# Swapping residues in a minibinder against EthD

Target, the ethyl tert-butyl ether degradation protein EthD from Pseudomonadota: MIKVTALYRWREGATFNHDYYHGEHMRIARAALQPLGLLRLESDRVLYPGEPRPGQVVALTNAFFGNLTQAQTAAKQTAAVLMADVPNYTNIAPESYIAQLNEHSLTTAA

Starting minibinder, 91 residues: SVYDNFTKEELFYARKAYEALKEFLKARGKREFEDLSFDEMLELVDEPFANPELQVFLHIINGRPIMIVMIDGMVFGFEYDPKLDEFVRKN

Here is the predicted structure of the unmutated complex.
């Protein structure tokens, strides 16, 4: 499984509307990505430390796909529509990466 | 050619976006982009992640063109104003 991450680092003069990001922006993101093989969508509001300093991550999104080709295609095809919404919640430019998910079970077989 | 990746409508608005982009970069003191050509801007729009120093997005939503400029780790939004026939900062 492939994870595409977009994260936002705090900086001088930054603003971030968490309610919009986790609400309307995620609705837009789900609608754009779901036809392109989206398996899971998560968004995080960083809770600690409470007052961000420059360089600290304040929010992020994880989008999950079955393989690298699907992830790269989805990112390229949705870049314009998703980036057009960014000014509605922040003036921070997102940083992104694509990673292979290595999930580890916490349950013991019965 | 990069022009083949854009519709006539997209190219029309890209010309207007290019003028706003040049003015913005000049006002921001970005001398390394002083000679940015229209064709180079189209290449940035076509491949927005190829240059980490300057990213340009152009998207037309229901006939409403929006340009997004990412530079210096910041996002700047511009919306086409049909009365002025130009892109203006959204803030």
């Amino acid at each position: 499984m492939i994870k595409v991450t977009a994260l936002y680092r705090w900086r001088e003069g930054a603003t971030f509307n968490h309610d919009y990001y986790h609400g309307e922006h995620m609705r837009i993101a789900r609608a754009a990505l779901q036809p392109l093989g989206l398996l899971r969508l998560e968004s995080d509001r960083v809770l600690y430390p409470g007052e961000p300093r420059p360089g600290q991550v304040v929010a992020l999104t994880n989008a999950f796909f079955g393989n690298l080709t699907q992830a790269q295609t989805a990112a390229k095809q949705t870049a314009a529509v998703l980036m057009a919404d960014v000014p509605n919640y922040t003036n921070i430019a997102p940083e992104s990466y694509i990673a292979q998910l290595n999930e580890h079970s916490l349950t013991t077989a019965a | 050619s990069v022009y083949d990746n854009f519709t006539k409508e997209e190219l029309f608005y890209a010309r207007k976006a290019y003028e706003a982009l040049k003015e913005f970069l000049k006002a921001r003191g970005k001398r390394e982009f002083e000679d940015l050509s229209f064709d180079e801007m189209l290449e940035l729009v076509d491949e927005p992640f190829a240059n980490p120093e300057l990213q340009v997005f152009l998207h037309i939503i229901n006939g409403r063109p929006i340009m997004i400029v990412m530079i210096d780790g910041m996002v700047f939004g511009f919306e086409y104003d049909p009365k002025l026939d130009e892109f203006v900062r959204k803030n």

The site on the target is a mostly nonpolar helical stretch from Ala75 to Pro87, together with the loop from Asn91 to Pro94 and nearby Arg11. The binder meets it with three strands. Binder Phe57, His59 and Ile68 cover the helical stretch, joined by Phe49 from a loop, while binder Met70 reaches target Met83, Ala93 and Pro94. Binder Met74 lies against target Arg11 and Asn91, and the backbones of binder Gly73 and Val75 hydrogen-bond to those of target Ala93 and Asn91, respectively.

All structures here are generated by a model, and every effect on binding is predicted from them rather than measured. Each step changes the working design, meaning the best binder so far.

## Step 1: methionine 74 to glutamine

This swap leaves computed binding about level and is not kept. On the third strand, methionine rests against target Arg11 and Asn91, whereas glutamine only grazes Asn91 and Ala93. The methionine contacts seem dispensable here.

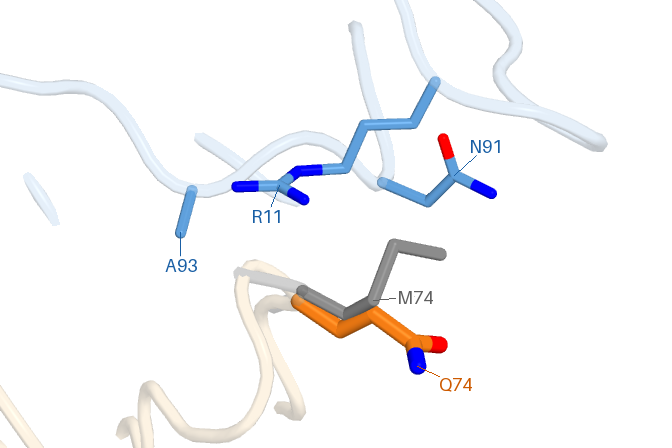
Methionine 74 to glutamine, with the old side chain gray, the new one orange, and target Arg11, Asn91 and Ala93 blue. Each close-up shows one of several predicted models, with close polar atoms joined by dashes; the text goes by what most predictions agree on, which may be fewer bonds.

## Step 2: isoleucine 68 to tyrosine

Computed binding goes down sharply with tyrosine. Binder Ile68, on the second strand, fits against target Met83, Ala84 and Pro87, but the variant cannot be placed reliably. A larger ring with a polar tip may not fit that space. Isoleucine stays.

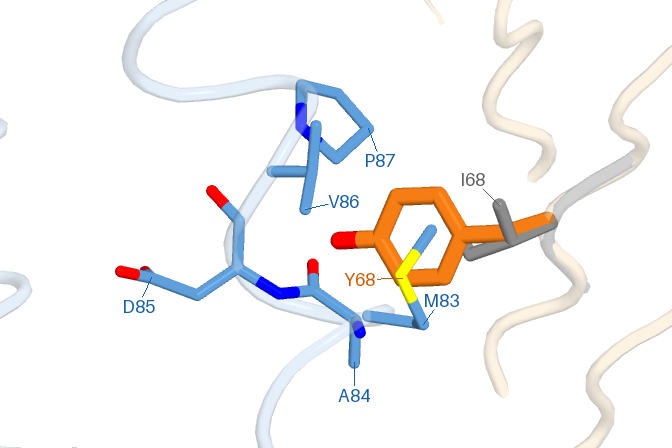
Isoleucine 68 to tyrosine, laid onto the earlier pose beside target Met83 through Pro87.

## Step 3: phenylalanine 57 to glutamine, valine 75 to glutamate

The pair sends computed binding far down and is dropped. Binder Phe57 covers target Ala79 and Met83, and binder Val75 meets target Val86 and Asn91. The variant's position is uncertain. Both swaps bring polar groups to largely nonpolar contacts, a plausible cost, but their effects cannot be separated.

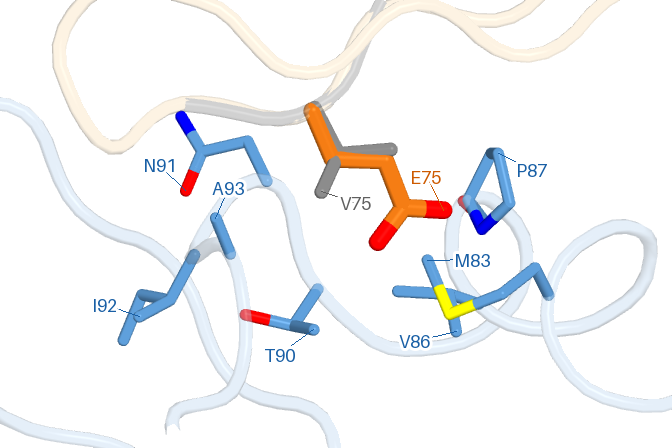
Valine 75 to glutamate, overlaid on the earlier pose near target Val86, Pro87 and Asn91.

## Step 4: methionine 74 to arginine, tyrosine 80 to phenylalanine

Computed binding falls steeply, so neither swap is kept. No dependable arrangement of the complex emerges. Arginine would put a positive charge where binder Met74 touches target Arg11, which suggests repulsion. Binder Tyr80 has no steady target contact, though losing its hydroxyl could affect the binder's own fold.

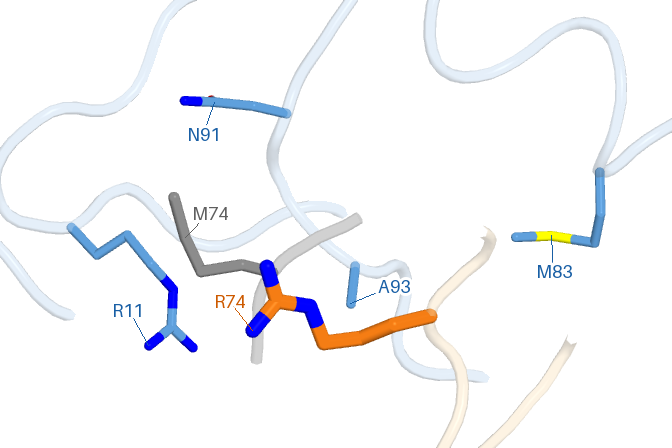
Methionine 74 to arginine, laid onto the earlier pose with target Arg11, Met83, Asn91 and Ala93.

## Step 5: methionine 74 to threonine

With threonine, computed binding is essentially unchanged. The new residue touches target Arg11 and hydrogen-bonds to it, but the contact with target Asn91 goes, as does the bond from the binder's Asp72 backbone to that arginine. Gain and losses may cancel. The working design keeps methionine.

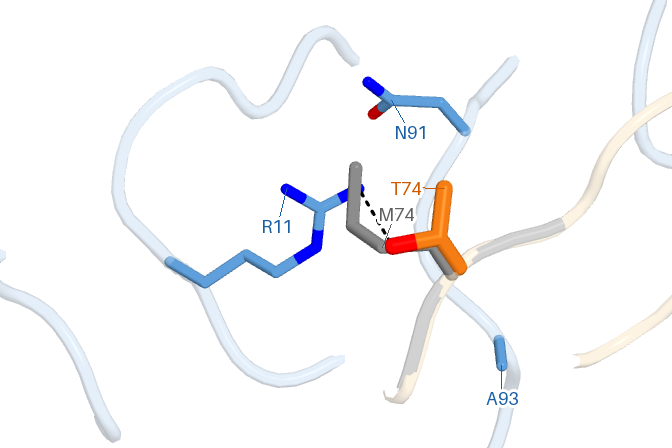
Methionine 74 to threonine, beside target Arg11, Asn91 and Ala93.

## Step 6: valine 75 to aspartate

Aspartate takes computed binding far down, and valine stays. Binder Val75 sits against target Val86 while pairing its backbone with target Asn91, and the variant has no trustworthy placement. Burying a charge beside that pairing is probably costly, which would also fit the glutamate in step 3.

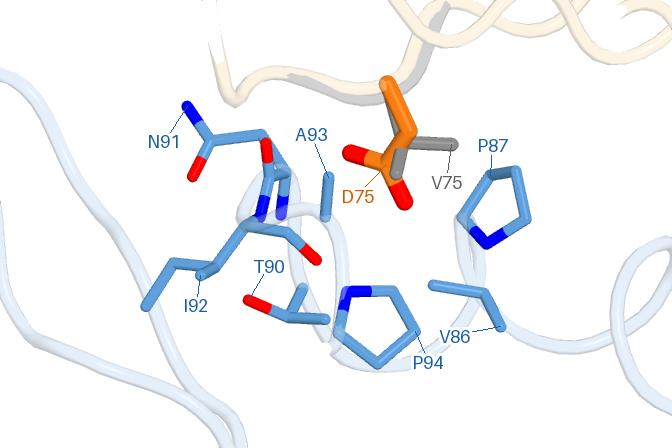
Valine 75 to aspartate, overlaid on the earlier pose near target Val86, Pro87 and Asn91.

## Step 7: histidine 59 to arginine, isoleucine 68 to phenylalanine

Computed binding goes down, and the pair is set aside. Binder His59 lies over target Ala80, Val81 and Ala84, with binder Ile68 farther along the same helical stretch. The new contacts are too uncertain to read. Both replacements are larger, so crowding is possible at either position.

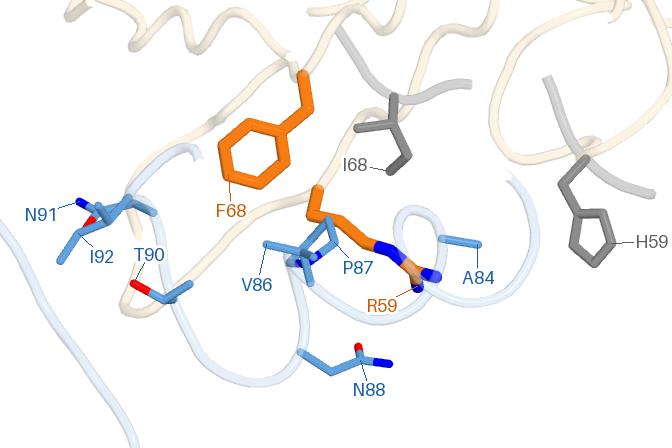
Isoleucine 68 to phenylalanine and histidine 59 to arginine, with target residues including Ala84, Val86 and Pro87.

## Step 8: isoleucine 61 to glutamate

Computed binding goes up, and Glu61 enters the working design. Isoleucine in this binder loop only brushes target Ala84, and glutamate makes no lasting contact, so the contacts do not explain the gain. A charged side chain may simply suit an exposed position better.

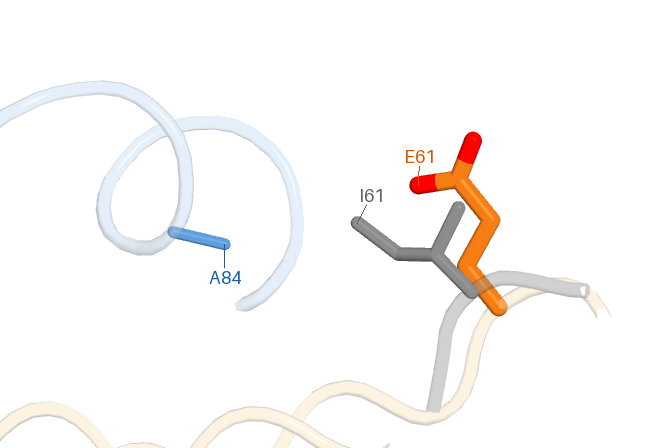
Isoleucine 61 to glutamate, with target Ala84.

## Step 9: phenylalanine 57 to isoleucine, aspartate 72 to glutamine

Together these bring a large drop in computed binding and are discarded. Binder Phe57 spans target Ala79, Ala80 and Met83, and the backbone of binder Asp72 bonds to target Arg11. The variant cannot be positioned with confidence. Isoleucine may cover less of the helix than the ring does, but the loop swap could also be responsible.

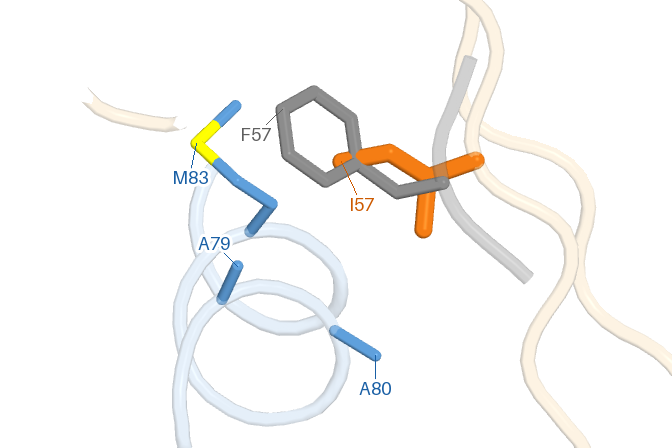
Phenylalanine 57 to isoleucine, with target Ala79, Ala80 and Met83.

## Step 10: histidine 59 to leucine, methionine 74 to glutamine

Computed binding rises, and both swaps are carried forward. On the first strand, leucine meets the same target residues as histidine, Ala80, Val81 and Ala84, and probably matches their nonpolar character better. Binder Gln74 touches target Arg11 but gives up Asn91, and binder Phe49 gains target Ala75. Glutamine alone is neutral in step 1, which points toward leucine, although the two may work together.

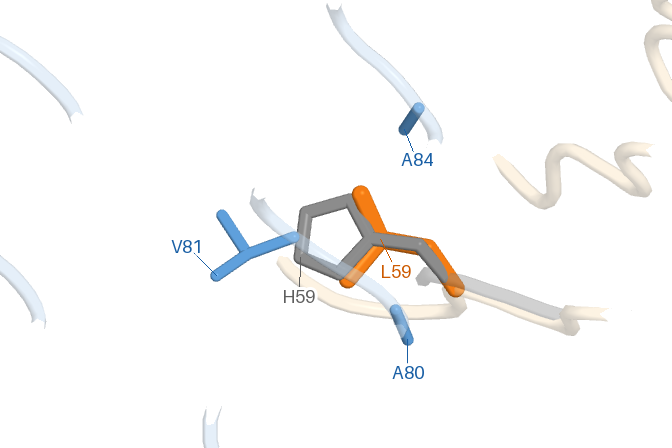
Histidine 59 to leucine, beside target Ala80, Val81 and Ala84.

## Step 11: aspartate 46 to leucine

Leucine here lowers computed binding and is not kept. Either residue, on the binder's second helix, only skims target Lys76, but the swap removes a negative charge near that lysine and may weaken their attraction. Binder Phe49 also loses target Ala75.

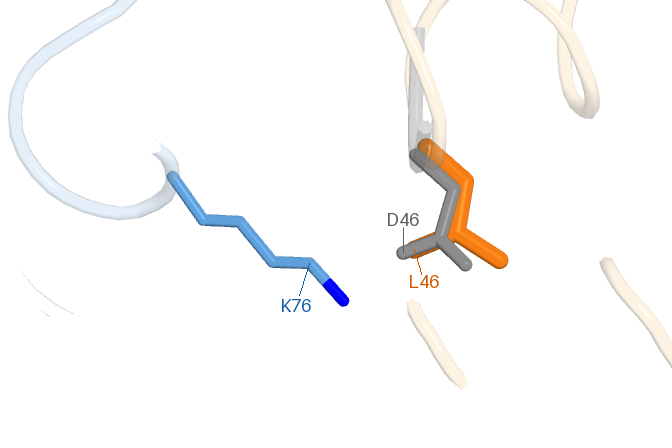
Aspartate 46 to leucine, near target Lys76.

## Step 12: leucine 59 to methionine

Computed binding goes down a long way, so leucine remains. Methionine reaches the same target Ala80, Val81 and Ala84, leaving the loss unexplained by contacts. Branched leucine may fit this patch more snugly than a flexible, unbranched chain.

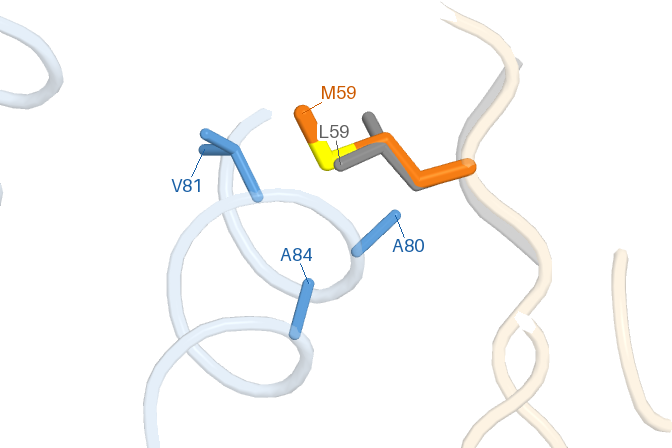
Leucine 59 to methionine, beside target Ala80, Val81 and Ala84.

## Step 13: glutamate 47 to aspartate, glutamine 74 to methionine

This pair moves computed binding down and is dropped. Binder Glu47, in a loop, forms a salt bridge with target Lys76 that the shorter aspartate does not make. Binder Met74 keeps target Arg11 and regains Asn91. Either swap could account for the decline.

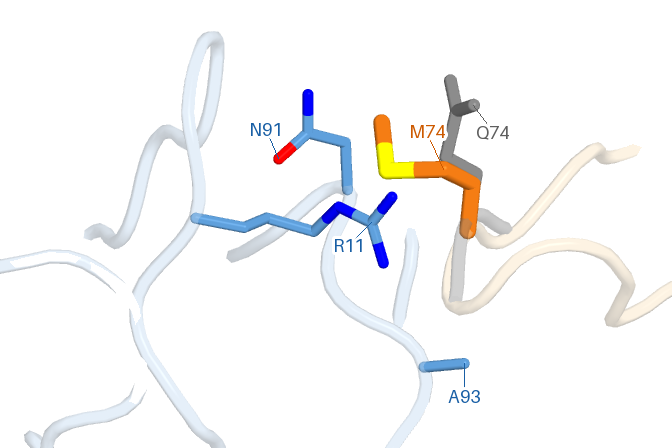
Glutamine 74 to methionine, with target Arg11, Asn91 and Ala93.

## Step 14: aspartate 46 to leucine, leucine 59 to threonine

Computed binding drops heavily, and the working design stands. Binder Thr59 keeps target Ala80 but loses Val81 and Ala84. Position 46 still only grazes target Lys76, and binder Phe49 leaves target Ala75. The fall exceeds that for Leu46 alone, suggesting that threonine adds its own cost.

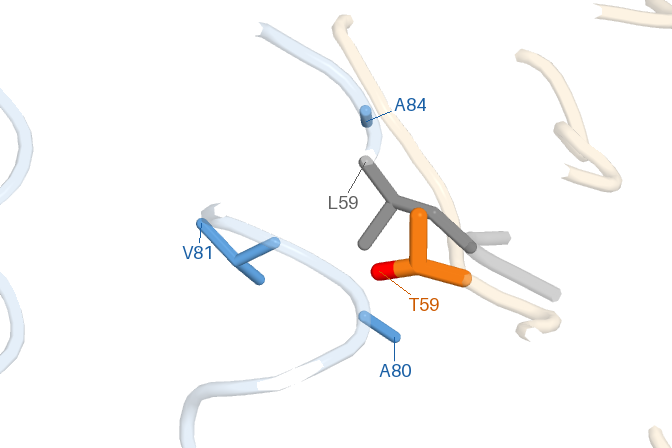
Leucine 59 to threonine, with target Ala80, Val81 and Ala84.

## Step 15: leucine 59 to threonine

On its own, threonine also brings computed binding down, though less than the preceding pair, and is not kept. Contacts with target Val81 and Ala84 again disappear, along with that between binder Phe49 and target Ala75. Threonine appears too short and polar to cover leucine's patch.

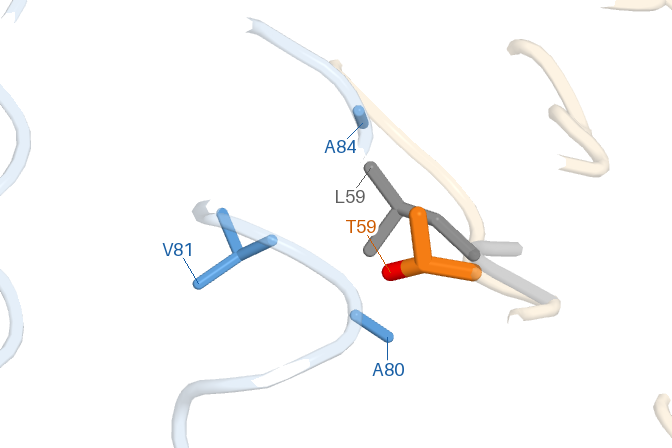
Leucine 59 to threonine, beside target Ala80, Val81 and Ala84.

## Step 16: glutamate 47 to alanine, glutamine 74 to leucine

A steep fall in computed binding rules this pair out. Alanine cannot form the salt bridge to target Lys76, and binder Phe49 loses target Ala75. Binder Leu74 adds target Asn91 to the existing contact with Arg11. As in step 13, a nonpolar residue at 74 accompanies a shortened residue at 47, so the cause stays ambiguous.

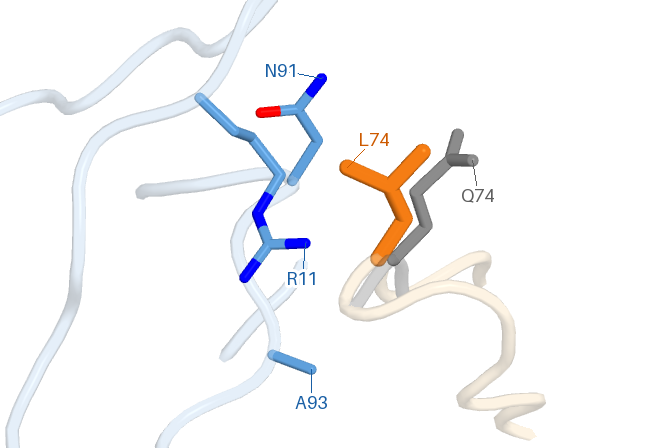
Glutamine 74 to leucine, with target Arg11, Asn91 and Ala93.

## Step 17: leucine 59 to tyrosine, valine 75 to serine

Computed binding goes far down, and neither swap survives. Binder Tyr59 retains target Ala80 and Ala84 but loses Val81. Where valine nestles against target Val86, Pro87 and Asn91, serine makes only glancing contacts, and the backbone bond to Asn91 is gone. Lost nonpolar contact at either position could contribute.

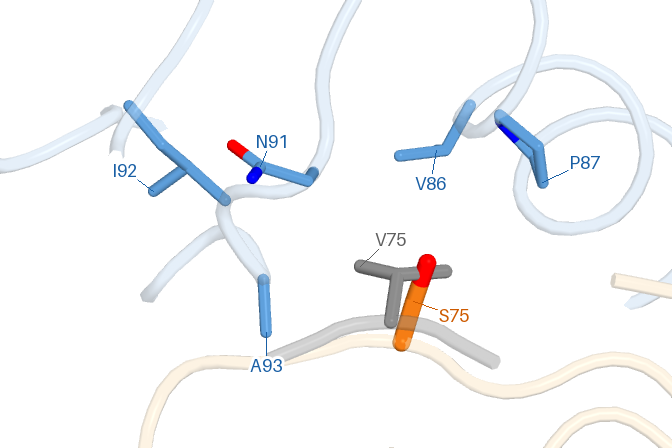
Valine 75 to serine, with target Val86, Pro87, Asn91, Ile92 and Ala93.

## Step 18: glycine 77 to serine

Serine lifts computed binding and joins the working design. Glycine on the third strand has no steady target contact, whereas serine reaches target Pro87. The small side chain probably fills a gap, and it may also steady the strand, since glycine is unusually flexible.

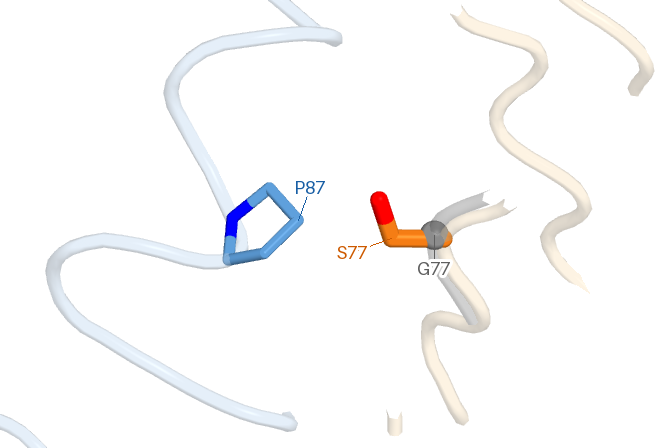
Glycine 77 to serine, beside target Pro87.

## Step 19: glutamate 47 to glutamine

Computed binding holds about steady, and glutamate stays. The salt bridge to target Lys76 fades to a light touch, and binder Leu59 loses target Ala84. The bridge therefore seems dispensable here. The declines in steps 13 and 16 may instead reflect a shorter side chain at 47 or the removal of binder Gln74.

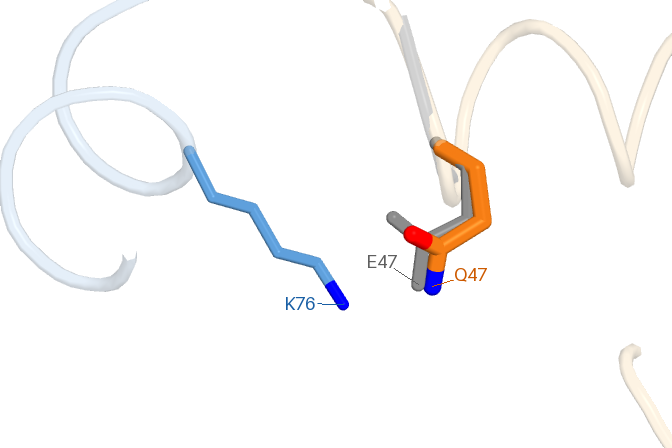
Glutamate 47 to glutamine, near target Lys76.

## The final design

The best design overall is the working design from step 18: SVYDNFTKEELFYARKAYEALKEFLKARGKREFEDLSFDEMLELVDEPFANPELQVFLLIENGRPIMIVMIDGQVFSFEYDPKLDEFVRKN

It carries histidine 59 to leucine, isoleucine 61 to glutamate, methionine 74 to glutamine and glycine 77 to serine. Its computed binding is far above that of the start, and its interface is predicted with confidence.

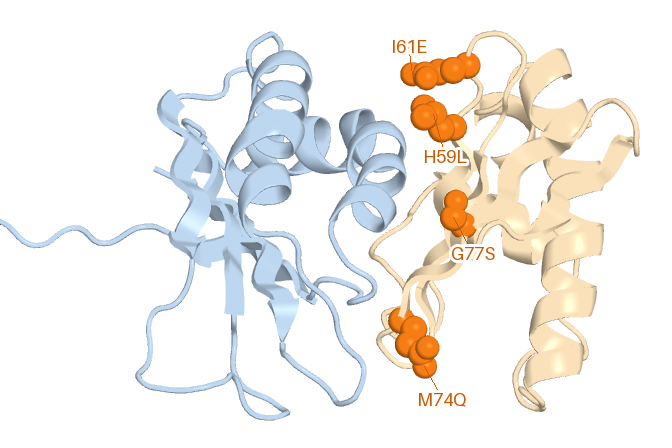
The final complex, with the target pale blue, the binder pale orange and the side chains that differ from the start as orange spheres.

## What this target wants from a binder

The predictions favor a closely fitted nonpolar face over the target's helical stretch, with backbone pairing to the adjoining loop. Leucine is preferred at binder position 59, over target Ala80, Val81 and Ala84, where methionine and threonine both lower computed binding. Ile68 and Val75 suit the surface around target Val86 and Pro87. Binder Phe57 also looks worth keeping, though it is replaced only in paired swaps. Binder Phe49, Met70 and Gly73 contribute modelled contacts but are untested.

Around this core, the predictions favor small serine at binder position 77 and glutamate at 61. Binder Asp46 and Glu47 both form salt bridges with target Lys76 in the final model, although glutamine serves about as well at 47. Position 74, beside target Arg11, accepts methionine, glutamine or threonine in the starting design and holds glutamine in the final one.

The predictions argue against aspartate at binder position 75, tyrosine at 68 and leucine at 46. Less certainly, because the evidence comes from paired swaps, they also disfavor other polar residues at 75, phenylalanine at 68 and a positive charge facing target Arg11.